# Changing a minibinder against a DUF3592 domain-containing protein

The target is a DUF3592 domain-containing protein from Acidobacteriota.

Target sequence: MGIFDRLFKAQKPVDSRRERLLAIGRITDGVIIELKKGENSDIVAVYHYTLNGVEFESAEVLTEAQKNAGISYAPGSSVAIRYDPKNQVNSIIE

Starting binder sequence: NKKYEITIIFDFPIYDPDDPKGKPVAVSRMRQSFPSSMSHADVSKNKNFKKEAYKLAKEITPDAKHISISAVFVKDESGNEKEVKLQ

The two are predicted to dock like this:
């Protein structure tokens, strides 16, 4: 068993970080900066948001639901960002 | 007095709350800029700069773990911006 055994065995049904942020995160506006291809046909979205004059940039692998939502994630698109008010770098694209 | 603008870029690994000892699931960046009286040379010589920078990051993101500084820039009055090589 290699060091990636945890990742393969973890057919994790739900991203708990994302679920928490959707439930209790605050919302702000953000912008998609870039889309990248990730491993295994993943799409990685790089996004930017600003809170109280502080600029943040983060990246998230888009979920299957997001890829199929009919919403544009093209660079320059506006998106809703959910973030942890106690750790503002911890965020997702809604 | 505060003729310069310092910009600090912080990198933040983001962890799964159900697997906090695992590999990060993302890396986020925070960019903070502020006026300062310190020139590029002053920042380069300041032994306490990293400690003070991490204090600033912790004030904004108190629950963050494994914060690192990825870049520091100083902009002078002419708008010339130079990267500082921190030790």
């Amino acid at each position: 068993m290699g060091i990636f055994d945890r990742l393969f065995k973890a057919q994790k049904p739900v991203d708990s970080r994302r679920e928490r942020l959707l439930a209790i995160g605050r919302i702000t506006d953000g912008v998609i900066i870039e889309l990248k291809k990730g491993e295994n046909s993943d799409i990685v979205a790089v996004y930017h948001y600003t809170l109280n004059g502080v600029e943040f940039e983060s990246a998230e692998v888009l979920t299957e639901a997001q890829k199929n939502a009919g919403i544009s994630y093209a660079p320059g698109s506006s998106v809703a960002i959910r973030y942890d008010p106690k750790n503002q770098v911890n965020s997702i694209i809604e | 007095n505060k003729k310069y603008e310092i910009t600090i870029i912080f990198d933040f690994p983001i962890y799964d709350p159900d697997d906090p000892k695992g590999k990060p699931v993302a890396v986020s960046r925070m960019r903070q800029s502020f006026p300062s009286s310190m020139s590029h040379a002053d920042v380069s010589k300041n032994k306490n700069f990293k400690k003070e920078a991490y204090k600033l990051a912790k004030e904004i993101t108190p629950d963050a773990k494994h914060i690192s500084i990825s870049a520091v820039f100083v902009k002078d009055e002419s708008g010339n911006e130079k990267e500082v090589k921190l030790q």

All structures and binding outcomes here are computed by a model, and none is measured in an experiment.

## Arginine 31 to alanine and threonine 61 to aspartate

Making both changes in the starting binder leaves predicted binding much weaker. Arg31, on the binder's second strand, pairs backbone to backbone with the target's Glu55 and rests against it, while binder loop residue Thr61 touches the target's Val89. The variant has no reliable placement, and neither change can be blamed alone. The start remains the running best.

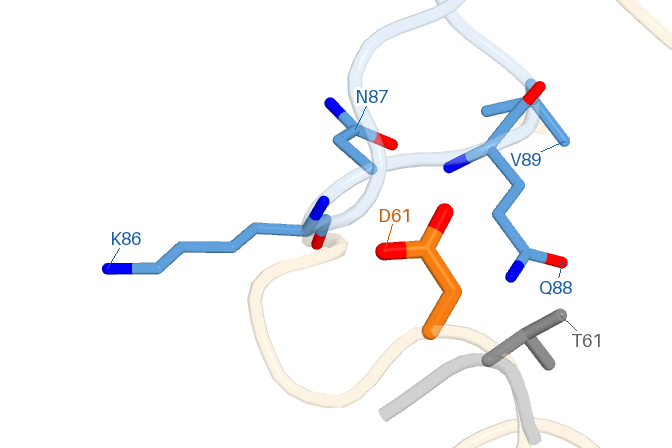
Threonine 61 to aspartate near target Lys86, Asn87, Gln88 and Val89, with the old side chain gray, the new one orange and target residues blue. In every panel, a dashed line is a polar contact in that particular model; the text counts only contacts that most of the models share.

## Phenylalanine 12 to tyrosine and methionine 30 to phenylalanine

This pair is predicted to impair binding severely and is dropped. Phe12, on the binder's first strand, touches target Val89, and Met30, on its second, lies against target Val54 and Phe56. The model cannot place the variant with confidence. The added hydroxyl, the rigid ring at position 30, or both may be responsible.

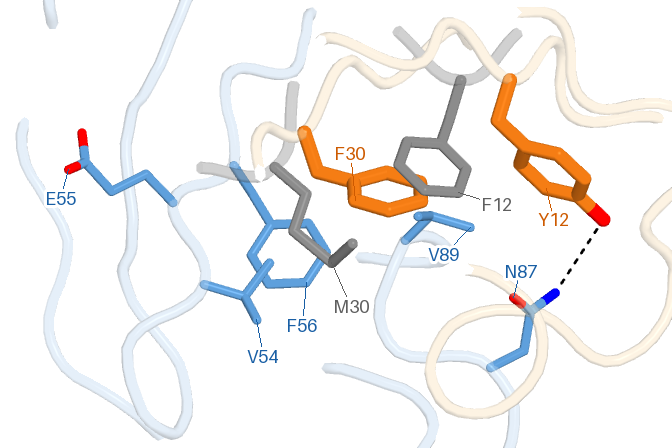
Methionine 30 to phenylalanine and phenylalanine 12 to tyrosine, with target Val54, Phe56 and Val89.

## Isoleucine 60 to threonine

With threonine here, predicted binding is essentially unchanged, so isoleucine stays. Ile60, in the binder's second helix, contacts target Val54, whereas the smaller threonine only grazes target Phe56 and Gln88. Binder Gln32 now meets Val54, which may offset the loss.

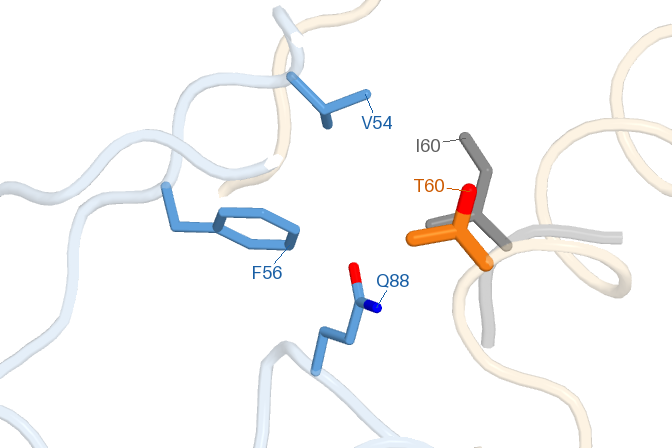
Isoleucine 60 to threonine, with target Val54, Phe56 and Gln88.

## Aspartate 18 to serine

Serine is computed to be about neutral and is not kept. The binder's loop gives up a hydrogen bond from Asp18 to target Ser16, which the serine hardly reaches. Elsewhere, binder Thr61 and Asp63 gain hydrogen bonds to the target's Lys86–Gln88 loop, possibly compensating.

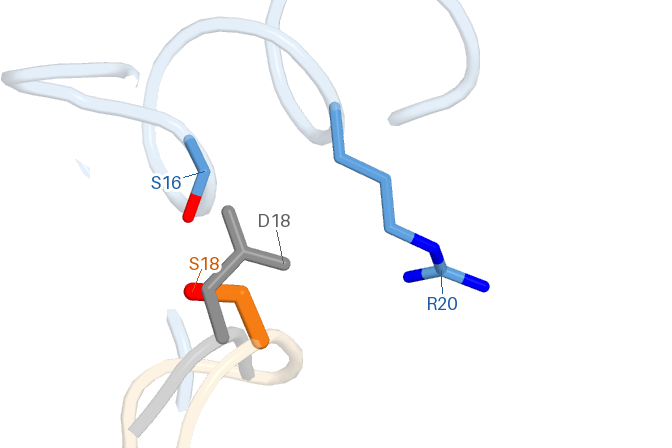
Aspartate 18 to serine, with target Ser16 and Arg20.

## Aspartate 16 to glutamate and proline 17 to glycine

With these two loop changes, the modelled interaction gets stronger, and the variant becomes the running best. Binder Asp16 hydrogen-bonds to target Ser16, while the longer glutamate lies against target Arg17. Glycine gives up the proline's contacts with target Arg17 and Arg20.

The binder shifts: its Val25 reaches Arg17, its Val27 pairs with the backbone of target Ala59, and its Asp18 loses the bond to Ser16. A more flexible loop may let the strands pair further, though the two changes' contributions cannot be separated.

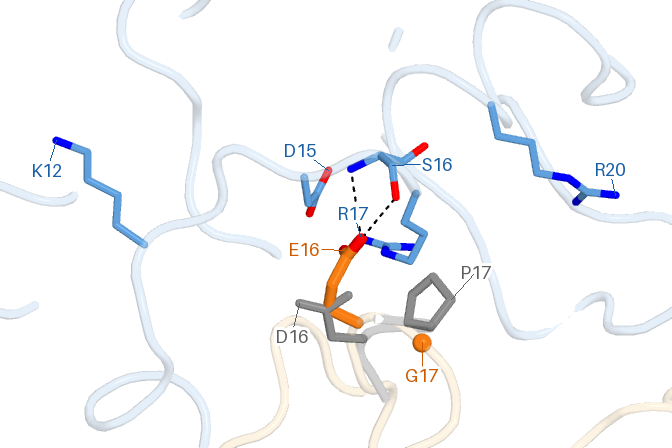
Aspartate 16 to glutamate and proline 17 to glycine, with target Ser16, Arg17 and Arg20.

## Isoleucine 14 to valine

Predicted binding is weaker with valine, so the running best stands. Ile14, on the binder's first strand, spans target Arg17, Val89 and Asn90. Valine, one carbon smaller, keeps only Arg17, suggesting that reach matters. Binder Val27 also loses its pairing with target Ala59, although binder Arg31 gains a salt bridge to target Glu55.

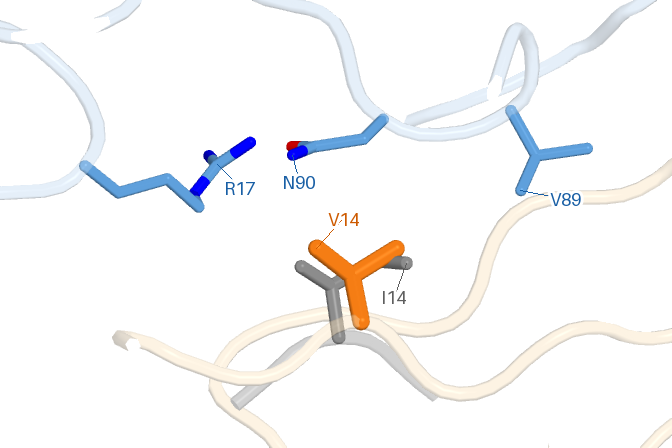
Isoleucine 14 to valine, with target Arg17, Val89 and Asn90.

## Isoleucine 14 to histidine

Histidine is computed to be unfavorable and is set aside. It retains target Val89 and Asn90 and adds a hydrogen bond to the Val89 backbone, but both it and binder Val25 lose touch with target Arg17. As with valine, covering only part of this site appears insufficient.

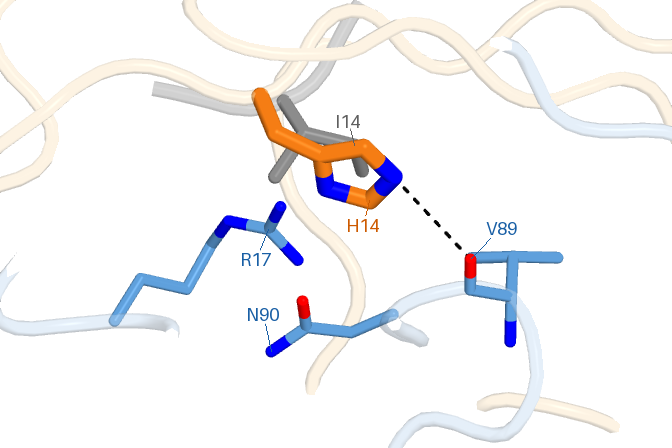
Isoleucine 14 to histidine, with target Arg17, Val89 and Asn90.

## Methionine 30 to tryptophan

The modelled interaction gets far weaker with tryptophan, and methionine stays. In the running best, binder Met30 nestles against target Val54, Phe56 and Val89. The variant yields no trustworthy complex, perhaps because a rigid ring cannot follow this surface as a flexible chain can.

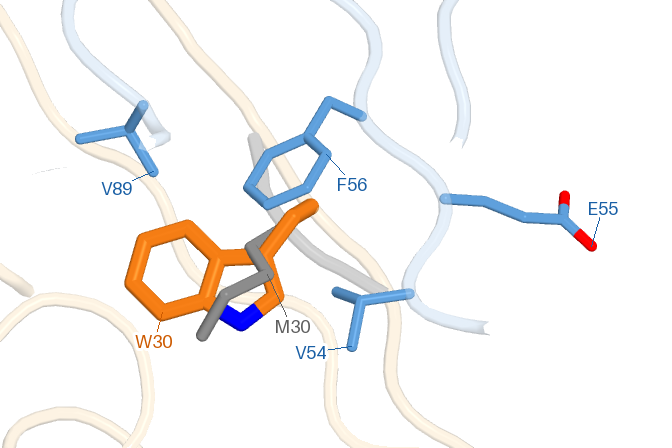
Methionine 30 to tryptophan, with target Val54, Phe56 and Val89.

## Serine 28 to threonine

This change is predicted to improve binding greatly and joins the running best. Ser28, on the binder's second strand, touches target Val89 and hydrogen-bonds to its backbone and to target Ser58. Threonine preserves all this and also presses against target Phe56 and Ser58.

Its extra methyl group probably fills spare room without sacrificing the hydroxyl, and branched side chains generally suit strands. Binder Thr61 also gains hydrogen bonds to target Asn87 and the Gln88 backbone.

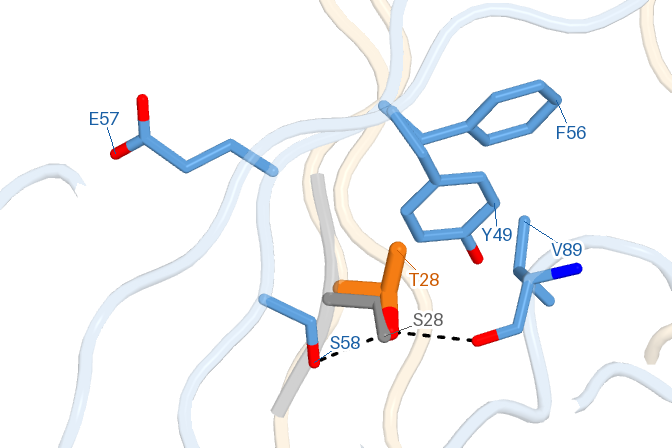
Serine 28 to threonine, with target Phe56, Ser58 and Val89.

## Phenylalanine 12 to isoleucine

With isoleucine, predicted binding is stronger, making this variant the running best. Old and new side chains both touch target Val89. Binder Thr61 gains contact with Val89 but loses its bond to target Gln88, and binder Asp63 leaves target Lys86. These contacts do not clearly explain the gain, though a smaller, branched side chain may fit better.

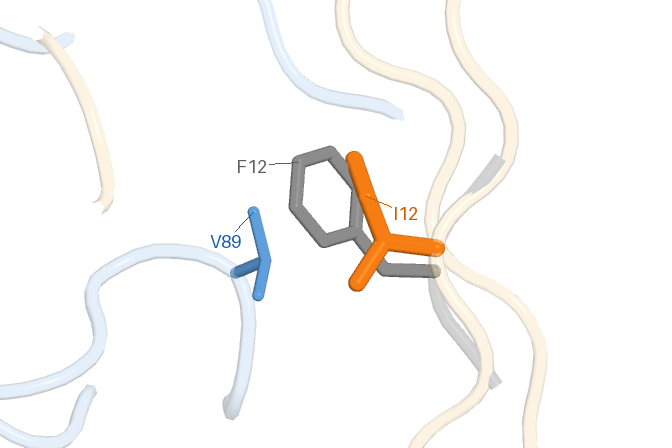
Phenylalanine 12 to isoleucine, with target Val89.

## Isoleucine 14 to threonine and arginine 29 to tyrosine

Together these changes are computed to be highly unfavorable, and neither is kept. Binder Thr14 holds target Arg17 and Asn90 but loses Val89, as does binder Thr61, while binder Met30 gains it. Binder Tyr29 keeps the arginine's backbone pairing with target Glu57. Incomplete coverage at position 14 fits the earlier variants, but the tyrosine may contribute too.

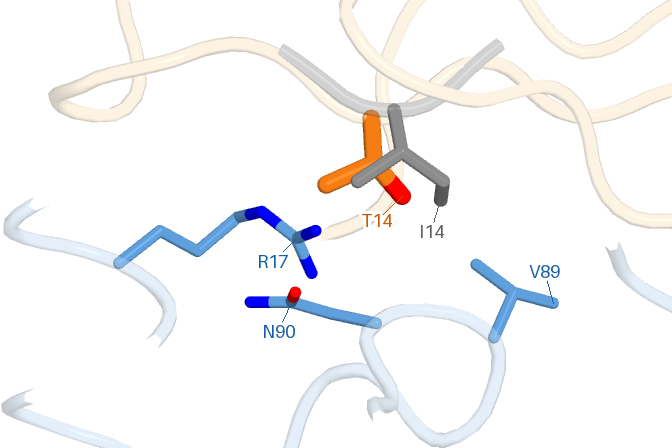
Isoleucine 14 to threonine, with target Arg17, Val89 and Asn90.

## Arginine 31 to lysine

Lysine leaves the modelled interaction about as strong as before, so arginine is retained. Either binder residue pairs with the backbone of target Glu55 and lies along it. Both are long and positively charged, which plausibly suits this acidic neighbor.

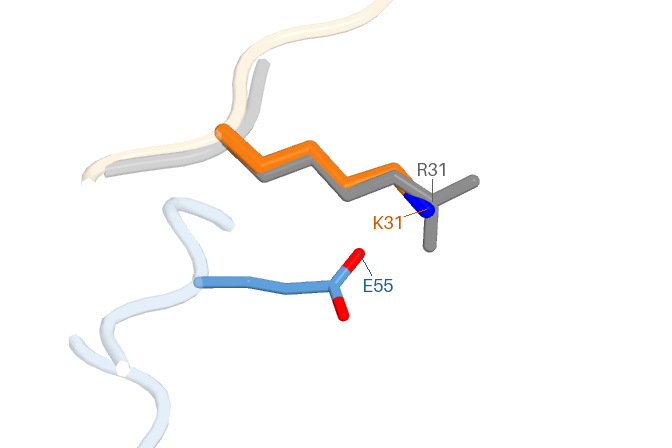
Arginine 31 to lysine, with target Glu55.

## Glutamate 16 to arginine

Reversing this charge is predicted to impair binding, and glutamate stays. In the running best, binder Glu16 hydrogen-bonds to the backbone of target Arg17, whereas arginine merely brushes target Ser16. An acidic side chain can accept a backbone hydrogen bond, and a positive one may be repelled by Arg17.

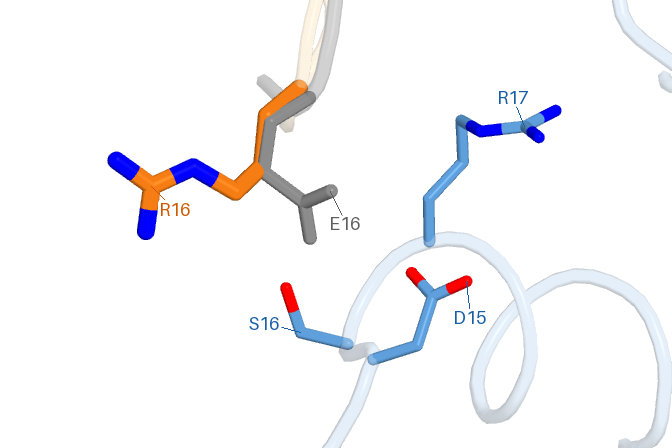
Glutamate 16 to arginine, with target Asp15, Ser16 and Arg17.

## Arginine 29 to leucine

The modelled interaction gets weaker with leucine, which is not adopted. Backbone pairing with target Glu57 survives, and contact with target Val89 passes from binder Thr61 to binder Met30. The contacts offer no clear cause. Leucine, like the earlier tyrosine, removes a positive charge near Glu57, which might matter even without a salt bridge.

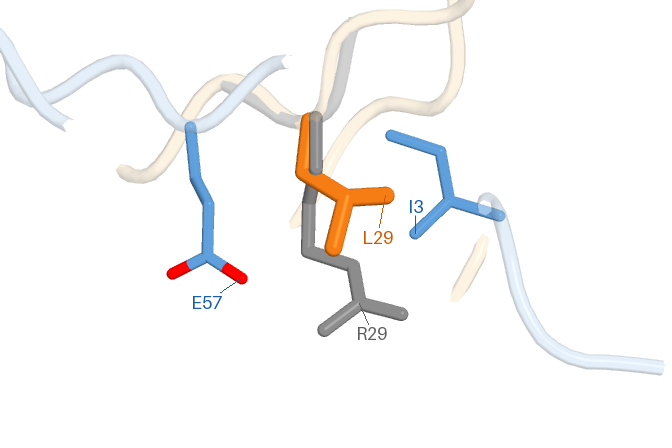
Arginine 29 to leucine, with the old binder overlaid on the new pose and target Ile3 and Glu57 drawn.

## Threonine 28 to isoleucine

Predicted binding is far weaker with isoleucine, so threonine remains. Binder Thr28 fits among target Phe56, Ser58 and Val89, hydrogen-bonding to the latter two. The variant cannot be docked convincingly. Isoleucine is larger and lacks the hydroxyl of serine and threonine, so crowding and lost hydrogen bonds are both plausible causes.

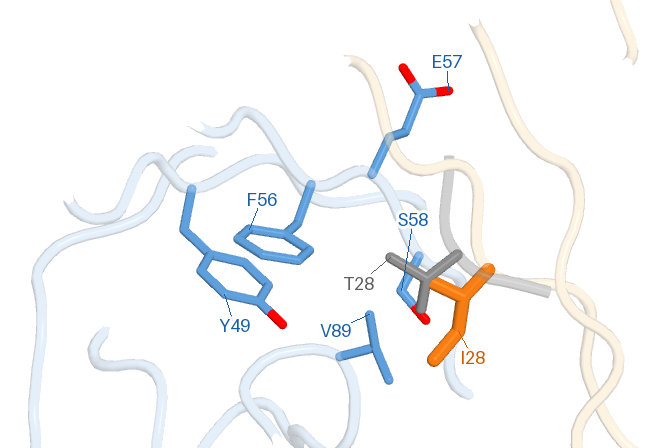
Threonine 28 to isoleucine, with target Phe56, Ser58 and Val89.

## Methionine 30 to histidine

Histidine is computed to be strongly unfavorable and is discarded. Binder Met30 covers the hydrophobic target residues Val54 and Phe56, and without it the model finds no dependable arrangement. As with phenylalanine and tryptophan, a ring may be the wrong shape, and this one is also polar.

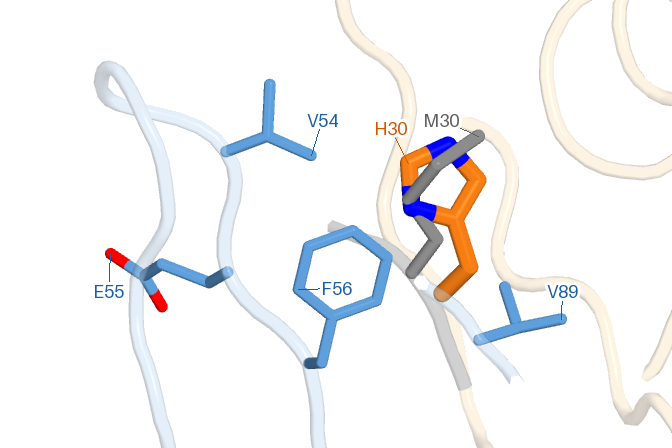
Methionine 30 to histidine, with target Val54 and Phe56.

## Arginine 31 to histidine

Here the modelled interaction gets much weaker, leaving the running best in place. Binder His31 keeps the backbone pairing with target Glu55 but no longer lies along that residue, and contacts gained by binder Met30, Thr61 and Asp63 do not compensate. Since lysine is tolerated, length and positive charge probably matter, which also fits the earlier alanine variant.

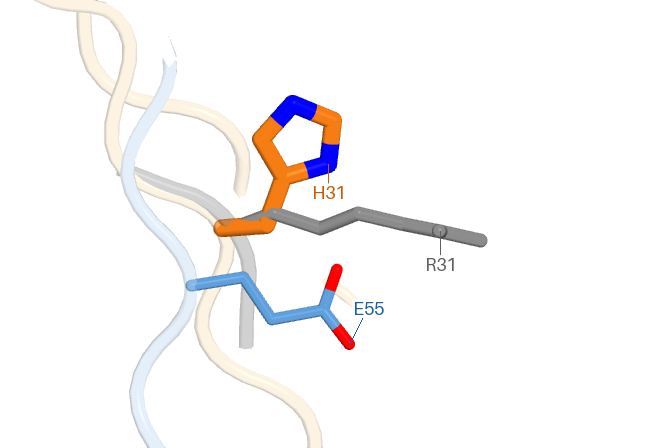
Arginine 31 to histidine, with target Glu55.

## The final design

The best design overall carries aspartate 16 to glutamate, proline 17 to glycine, serine 28 to threonine and phenylalanine 12 to isoleucine. Its predicted binding is far stronger than the start's, and its interface is modelled with confidence.

Final binder sequence: NKKYEITIIFDIPIYEGDDPKGKPVAVTRMRQSFPSSMSHADVSKNKNFKKEAYKLAKEITPDAKHISISAVFVKDESGNEKEVKLQ

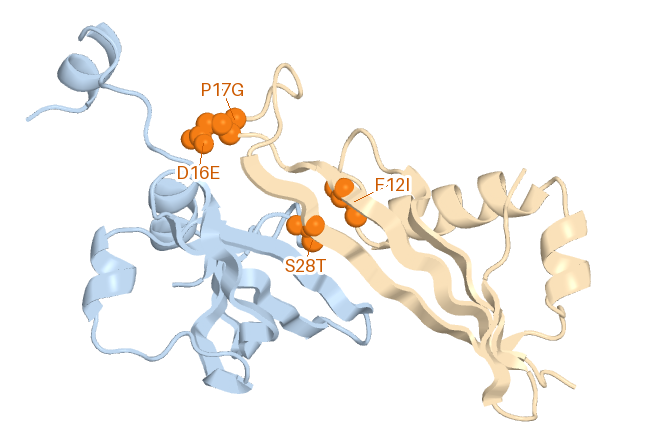
The whole final complex, with the target pale blue, the binder pale orange and side chains that differ from the start as orange spheres.

## What this target wants from a binder

The predictions favor a binder strand that pairs with the target's backbone at Glu55 and Glu57. Along it, position 28 does best with threonine, which offers both a hydroxyl for target Ser58 and Val89 and a methyl group for packing. Position 30 favors flexible, hydrophobic methionine over target Val54 and Phe56. The flanking positions favor long, positive side chains: arginine at 29, and arginine or lysine at 31.

Around target Val89, Asn90 and Arg17, the predictions favor isoleucine at binder positions 12 and 14, and glutamate at 16, introduced together with glycine at 17. Binder positions 18 and 60 tolerate the small polar replacements tried.

The predictions argue against rings at position 30, a larger side chain without a hydroxyl at 28, smaller or polar residues at 14, arginine at 16, and losing the positive charge at 29 or 31.